User: The target is the RNA-binding protein KhpA from Chloroflexota: MEELIRYLAESLVEQPDRVRVYTKETRHETIIKLRVAQQDVGRVVGRNGRVANAMRALLEVAARNHRKPVLLEID
The starting design is an antibody Fv: VH: QVQLVQSGAEVKKPGASVKVSCKASGYTFTDYKANWVRQAPGQGLEWMGDIFLQFNYKQYDKKFQGRVTMTRDTSISTAYMELSRLRSDDTAVYYCARDDVDLETLTGMDVWGQGTTVTVSS VL: DIQMTQSPSFLSASVGDRVTITCRASQGIDNTLAWYQQKPEKAPKRLIYAADNLDSGVPSRFSGSGSGTEFTLTISSLQPEDFATYYCQQLEDPPFTFGQGTKLEIK

Predicted complex (target, then binder):
């Protein structure tokens, strides 16, 4: 799950070496947190969130057998 | 029924903070943005910012940058707006409103909360 | 930031009149414009989205037109319940600014 989001983000940004992806586990959810350089935030979010929404849709498919809901957050 | 229900009126002194809640019901909360819009007495509407509820990603008008924090709790379908270092000119009605993020075209806010009156007085 | 200028700021009209309210954007916003109606002490209500799409439940006497920088809201035959304040909002780029409003009063 992290590798998918890292791959997508590194492909979208100008500074791929500043992409950070980490996982936070809660009792109820698995949260994939994506951090990018400030100037790259617009590239991973996209207009009206359409890029971020596409990444979330792919993450849902990749995580279909995961026991907790998997969420994407962008820091 | 689709609705947004906001927390009750607040009276604050200058320098304090206020946190307004906005509880959604009747729809999938995370399919939307939550917008915060305020209206000073006798004045027009002022967009403050929004939060992409799925991603926890926030956009603020620069006028409020550094004083406003927008958050959400997806487990209870609730959005929050906190405004700090309040001044008398922050006296207004504060609205939350949803905007659909699945559409290619931005369409604006189709459902609004009832508003929360915040009064800042010394 | 994109500035939205409504005209007129204040309009007095009679029941049955045709009323036109204009909204101008300081730069091109394509069709990313919404119109809202607000009655005293009430939340705004969206009437029109994407410049010319009428919301469900909004009477057909309301219509929107325009693209780019010039937009209009038209009420073809004014009814007593239409006396309110009207706002346009651009949705092209944040901050998603509103026009200053047009107060429509009974003559």
């Amino acid at each position: 799950m992290e590798e998918l989001i890292r791959y997508l983000a590194e492909s979208l940004v100008e500074q791929p070496d500043r992409v950070r992806v980490y996982t936070k586990e809660t009792r109820h959810e698995t949260i994939i947190k994506l951090r990018v350089a400030q100037q790259d935030v617009g590239r991973v979010v996209g207009r009206n969130g359409r890029v971020a929404n596409a990444m979330r849709a792919l993450l849902e498919v990749a995580a279909r057998n995961h026991r907790k809901p998997v969420l994407l957050e962008i820091d | 029924q689709v609705q947004l229900v906001q927390s009750g009126a607040e009276v604050k002194k200058p320098g304090a903070s206020v946190k307004v809640s906005c509880k959604a019901s009747g729809y999938t909360f995370t399919d939307y943005k939550a917008n915060w819009v305020r209206q000073a007495p006798g004045q027009g509407l002022e967009w403050m910012g929004d939060i992409f509820l799925q991603f926890n990603y926030k956009q603020y008008d620069k006028k409020f940058q550094g004083r406003v924090t927008m958050t959400r709790d997806t487990s209870i379908s609730t959005a929050y707006m906190e405004l700090s270092r309040l001044r008398s000119d922050d006296t207004a009605v504060y609205y939350c409103a949803r905007d659909d993020v699945d559409l290619e075209t931005l369409t604006g806010m189709d459902v609004w909360g009832q508003g929360t009156t915040v009064t800042v007085s010394s | 930031d994109i500035q939205m200028t409504q005209s007129p700021s204040f309009l007095s009209a009679s029941v049955g009149d045709r009323v036109t309210i204009t909204c101008r954007a300081s730069q091109g916003i394509d069709n990313t414009l919404a119109w809202y109606q607000q009655k005293p002490e009430k939340a705004p209500k969206r009437l029109i989205y994407a410049a010319d799409n009428l919301d469900s439940g909004v009477p057909s006497r309301f219509s929107g037109s325009g693209s780019g920088t010039e937009f209009t809201l038209t009420i073809s035959s004014l009814q007593p319940e239409d006396f309110a304040t009207y706002y346009c909002q651009q949705l092209e780029d944040p901050p998603f600014t509103f026009g200053q409003g047009t107060k429509l009063e009974i003559k």
How does it sit on the target?

Advisor: All structures and outcomes here come from computational prediction, with nothing measured in an assay. Binder residues carry HC or LC for heavy or light chain, numbered sequentially along each; unprefixed residues are the target's.

In CDR-H2, HC F55 lies against helix residues A52, N53 and R56 and strand residues L72 and I74, and its backbone hydrogen-bonds to that of I74. HC Y57 covers V41 and V45, HC Q54 meets R56, and HC F52 rests on loop residues N48 and G49. HC L106 also touches N48, and HC N56 touches E73. Salt bridges join HC R72 to E73 and LC E92 to R47.

User: What does HC K33->N do in CDR-H1?

Advisor: It gives a poorer predicted binder than the start. The lysine only grazes N48, and the mutant cannot be placed reliably, so the contacts leave the loss unexplained.

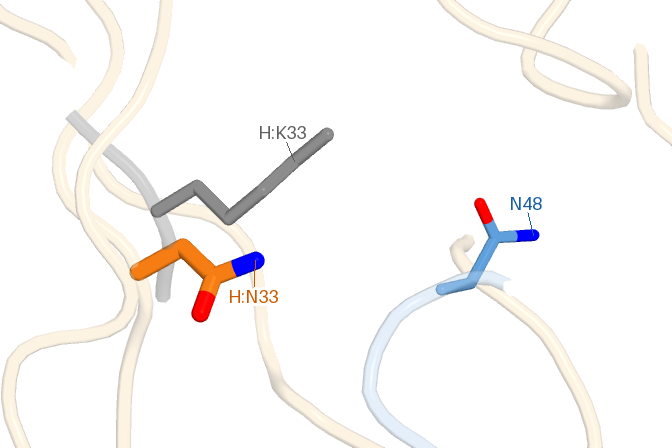
HC K33->N beside N48, with the old side chain gray, the new one orange and target residues blue. Each close-up shows one of several predicted models, with close polar atoms joined by dashes; the discussion ignores those that don't recur across predictions.

User: What about HC K33->S, HC F52->T and HC D100->G together?

Advisor: This mutant is also a poorer predicted binder. It replaces the ring lying on N48 and G49 and two residues that brush N48. Its placement is uncertain, and no single substitution can be blamed.

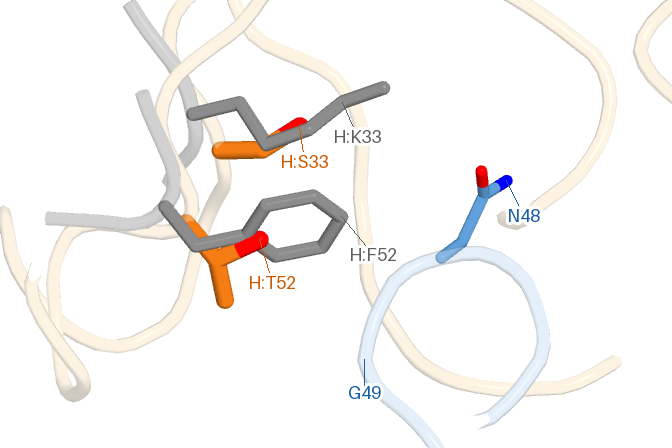
HC F52->T and HC K33->S with N48 and G49.

User: And HC F55->N?

Advisor: Again the result is a poorer predicted binder, with no dependable pose. Phenylalanine spans the target's helix and strand, a largely nonpolar patch that small, polar asparagine probably cannot fill.

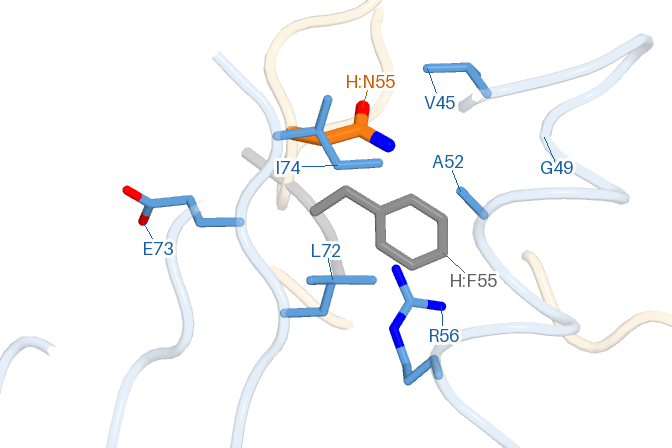
HC F55->N among target residues including A52, R56, L72 and I74.

User: How do HC F52->L, HC Y57->L and HC D102->N fare?

Advisor: Together they make a poorer predicted binder. The rings over N48, G49, V41 and V45 are removed, along with an aspartate that skims N53. The model settles on no clear arrangement, and the three effects cannot be separated.

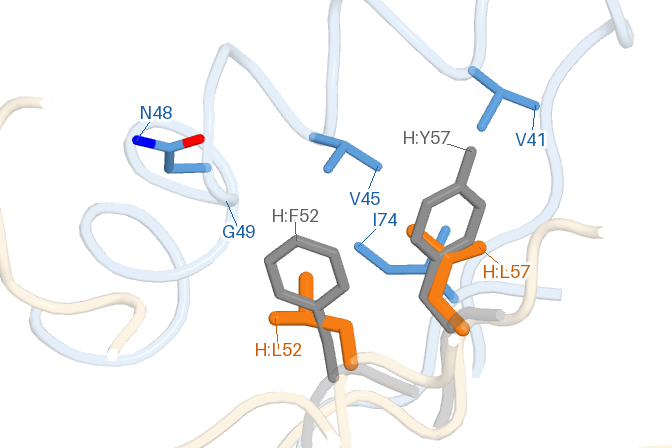
HC Y57->L and HC F52->L near V41, V45, N48 and G49.

User: What if the only substitution is HC Y57->F?

Advisor: That is a poorer predicted binder, so the start remains the running best. Tyrosine lies on V41 and V45, and phenylalanine lacks only its hydroxyl. That group seems to matter, though without a trustworthy pose the reason is unclear.

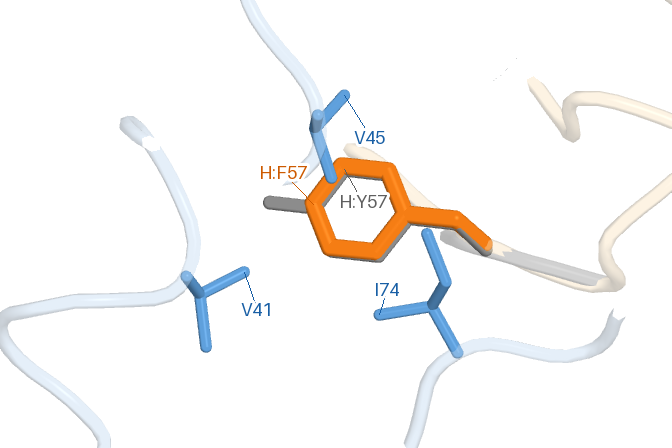
HC Y57->F with V41, V45 and I74.

User: What happens with HC Q54->P?

Advisor: The mutant is a better predicted binder and becomes the running best. Proline leans on R56 as glutamine does. Elsewhere, HC D102 gains a backbone hydrogen bond with N48 and packing against R50 and N53, while HC F55 loses L72. Proline's restricted backbone may hold CDR-H2 in a favorable shape.

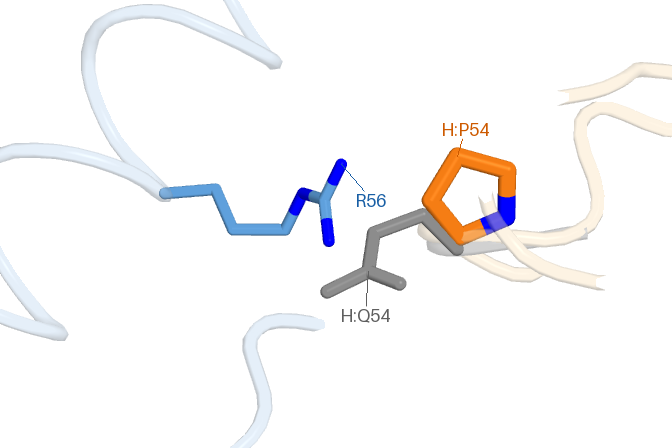
HC Q54->P next to R56.

User: On that design, what about HC F52->I, HC P54->L and HC L103->E?

Advisor: They yield a far poorer predicted binder. Isoleucine only skims V45, N48 and G49, the new leucine still meets R56, and glutamate just brushes N48. HC D102 loses its backbone bond to N48 and its packing on R50, although HC V101 now reaches N48. Any of the three could be responsible.

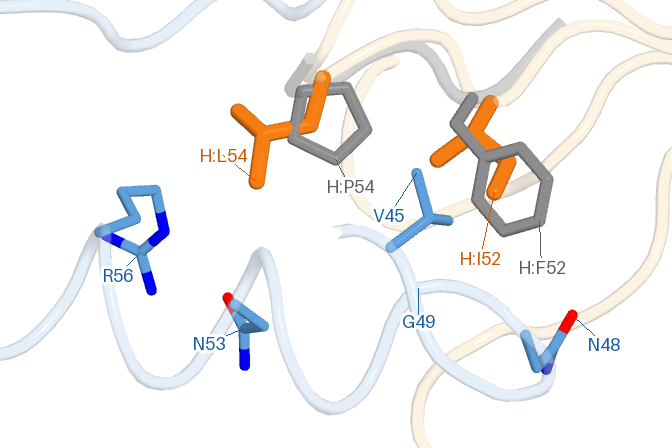
HC F52->I and HC P54->L with V45, N48, G49, N53 and R56.

User: And HC D100->L, HC D102->G and HC L103->E, all in CDR-H3?

Advisor: This is a better predicted binder, and all three carry forward. HC L100 and HC G102 preserve the backbone bonds to N48, and HC E103 adds one. The aspartate's contacts with R50 and N53 disappear, as does a bond from HC K33 to N48, while HC E104 settles against R50. The loop may fit around N48 more easily, but the credit belongs to the set.

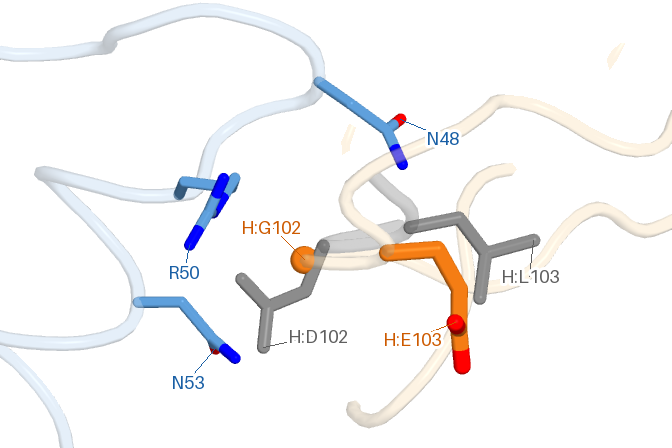
HC D102->G and HC L103->E near N48, R50 and N53.

User: What does HC F52->K do?

Advisor: It makes a far poorer predicted binder than the running best, with no reliable placement. A charged amine is probably costly to bury where the ring covers N48 and G49, especially near the positive R47 and R50.

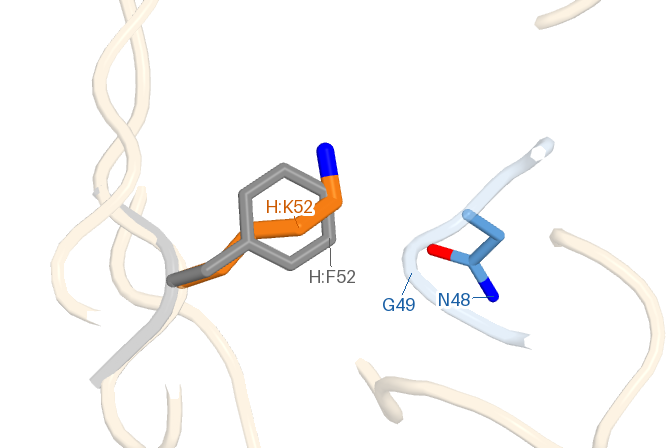
HC F52->K laid onto the earlier design's pose, beside N48 and G49.

User: How about HC G102->L?

Advisor: A much poorer predicted binder results. Glycine's backbone bond with N48 is lost, and leucine makes only glancing contact with N53 and R56. The salt bridge from HC D31 to R56 also goes, along with packing of HC F55 on N53 and HC E104 on R50. A bulky nonpolar side chain likely displaces the loop.

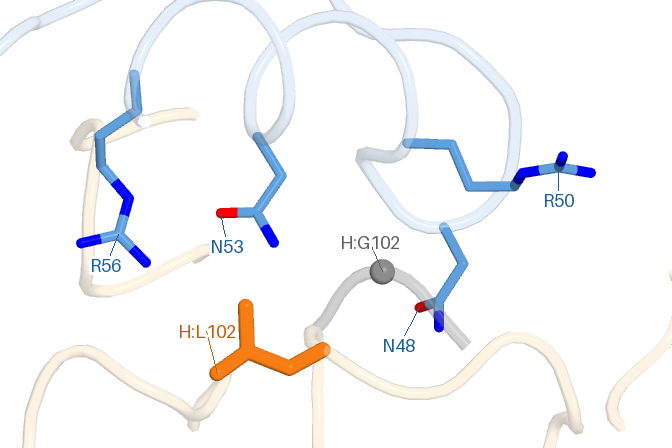
HC G102->L with N48, R50, N53 and R56.

User: In CDR-L3, what about LC E92->Y?

Advisor: Predicted binding is about the same, and the running best stays. Tyrosine keeps the backbone bond to R47 but gives up the salt bridge. Neighboring LC D93 forms one instead, which may compensate.

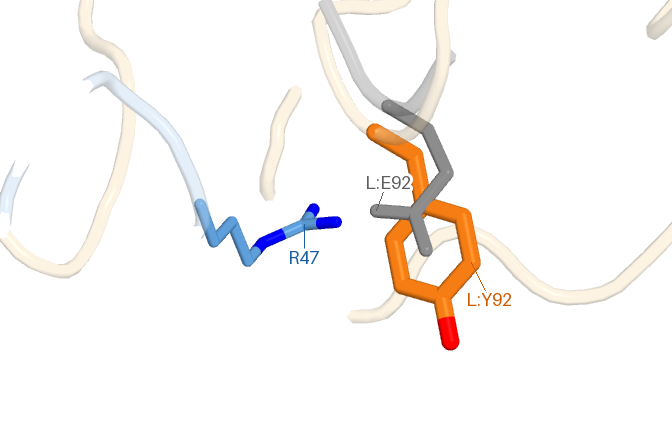
LC E92->Y beside R47.

User: And HC F55->R?

Advisor: This mutant is a far poorer predicted binder and has no convincing pose. Arginine brings positive charge beside R56, where phenylalanine also contacts A52, N53 and I74. As with asparagine, the result suggests that this site favors a hydrophobic ring.

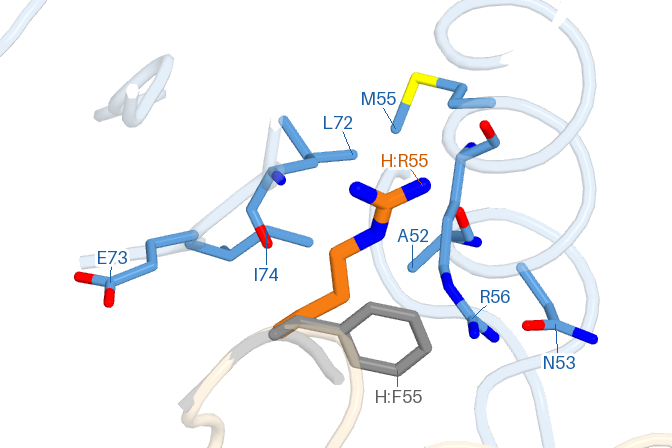
HC F55->R laid onto the earlier design's pose, near A52, N53, R56 and I74.

User: What does HC F52->L do by itself?

Advisor: It gives a better predicted binder, the new running best. Leucine touches V45, N48 and G49 only lightly, but HC K33 regains its bond to N48 and the LC L91 backbone bonds to R47. HC F55 loses its packing on I74. The smaller side chain may let its neighbors approach the target loop. The earlier triple mutant containing this substitution, on a different background, is thus a poor guide to its individual effect.

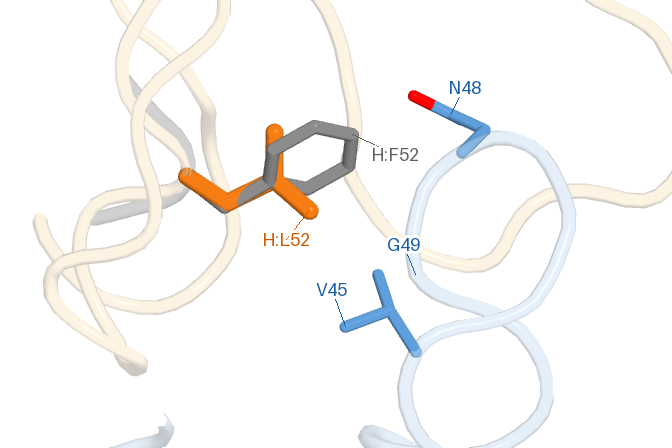
HC F52->L with V45, N48 and G49.

User: From there, what about HC L52->V?

Advisor: That is a far poorer predicted binder. Valine holds no lasting contact with the target, and HC K33 loses its bond to N48, although HC F55 regains I74. Valine may be too short, or branch too close to the backbone.

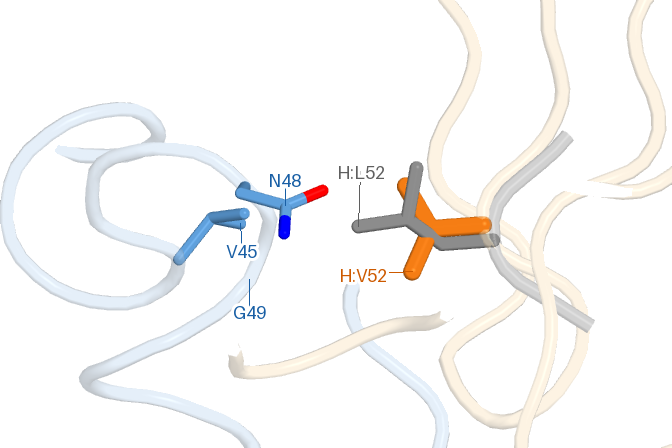
HC L52->V with V45, N48 and G49.

User: How does HC P54->L fare alone?

Advisor: The mutant is a much poorer predicted binder. Leucine still lies against R56, but hydrogen bonds vanish between HC T30 and R56, HC K33 and N48, and HC T74 and E29. These scattered losses fit the idea that proline's value lies in shaping the loop.

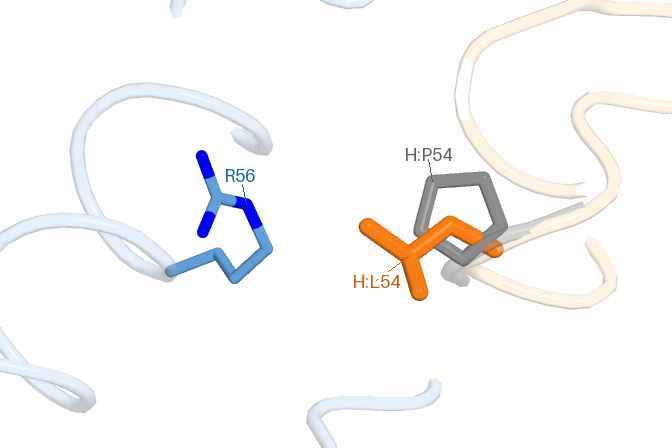
HC P54->L next to R56.

User: What about HC L106->Y, LC L91->P and LC E92->G?

Advisor: The combination is a far poorer predicted binder. Tyrosine keeps the packing on R47 and N48 and adds hydrogen bonds to R47 and R50. However, proline loses the backbone bond to R47, and glycine trades the salt bridge for a backbone bond. The light-chain losses may outweigh the gains, but no substitution is isolated.

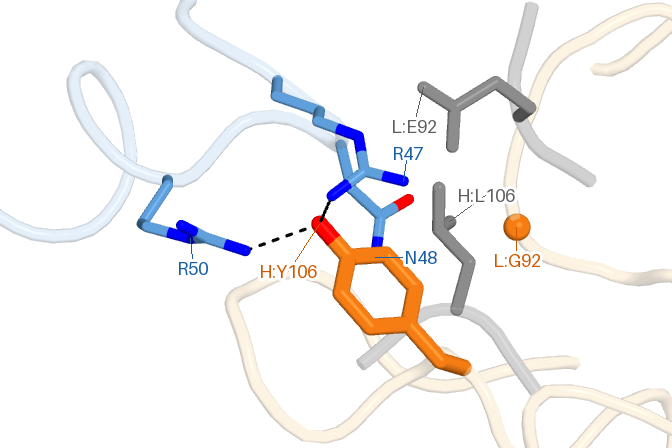
HC L106->Y and LC E92->G near R47, N48 and R50.

User: And LC L91->Q?

Advisor: It is a comparable predicted binder, so the running best is unchanged. Leucine's backbone bond to R47 gives way to a faint contact, suggesting that this bond alone contributes little.

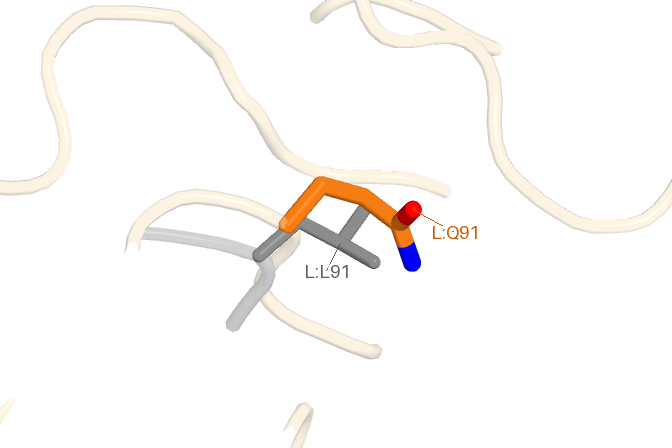
LC L91->Q, with no target residue close enough to be drawn.

User: Which design ranks highest overall?

Advisor: The one carrying HC F52->L, HC Q54->P, HC D100->L, HC D102->G and HC L103->E. It is a far better predicted binder than the start, with a confidently modelled interface.

Its sequence is: VH: QVQLVQSGAEVKKPGASVKVSCKASGYTFTDYKANWVRQAPGQGLEWMGDILLPFNYKQYDKKFQGRVTMTRDTSISTAYMELSRLRSDDTAVYYCARDLVGEETLTGMDVWGQGTTVTVSS VL: DIQMTQSPSFLSASVGDRVTITCRASQGIDNTLAWYQQKPEKAPKRLIYAADNLDSGVPSRFSGSGSGTEFTLTISSLQPEDFATYYCQQLEDPPFTFGQGTKLEIK

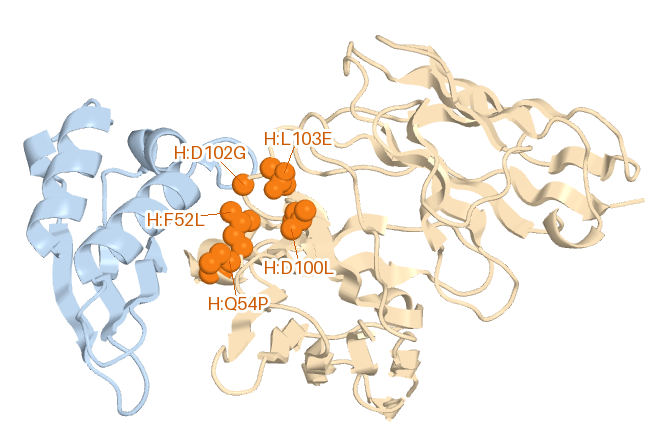
The whole final complex, with the target pale blue, the binder pale orange and side chains that differ from the start as orange spheres.

User: What does this target want from a binder?

Advisor: The predictions favor phenylalanine at HC 55 across the helix and strand, tyrosine at HC 57 over V41 and V45, and proline at HC 54 beside R56. Around N48, they favor leucine at HC 52, lysine at HC 33, and backbone hydrogen bonds from HC L100 and HC G102, which arrive as a set with HC E103. Salt bridges complete the interface: HC D31 with R56, HC R72 with E73, and an acidic CDR-L3 residue with R47.

They disfavor polar or charged replacements at HC 55, lysine or valine at HC 52, leucine at HC 54 or HC 102, and removing the hydroxyl of HC Y57.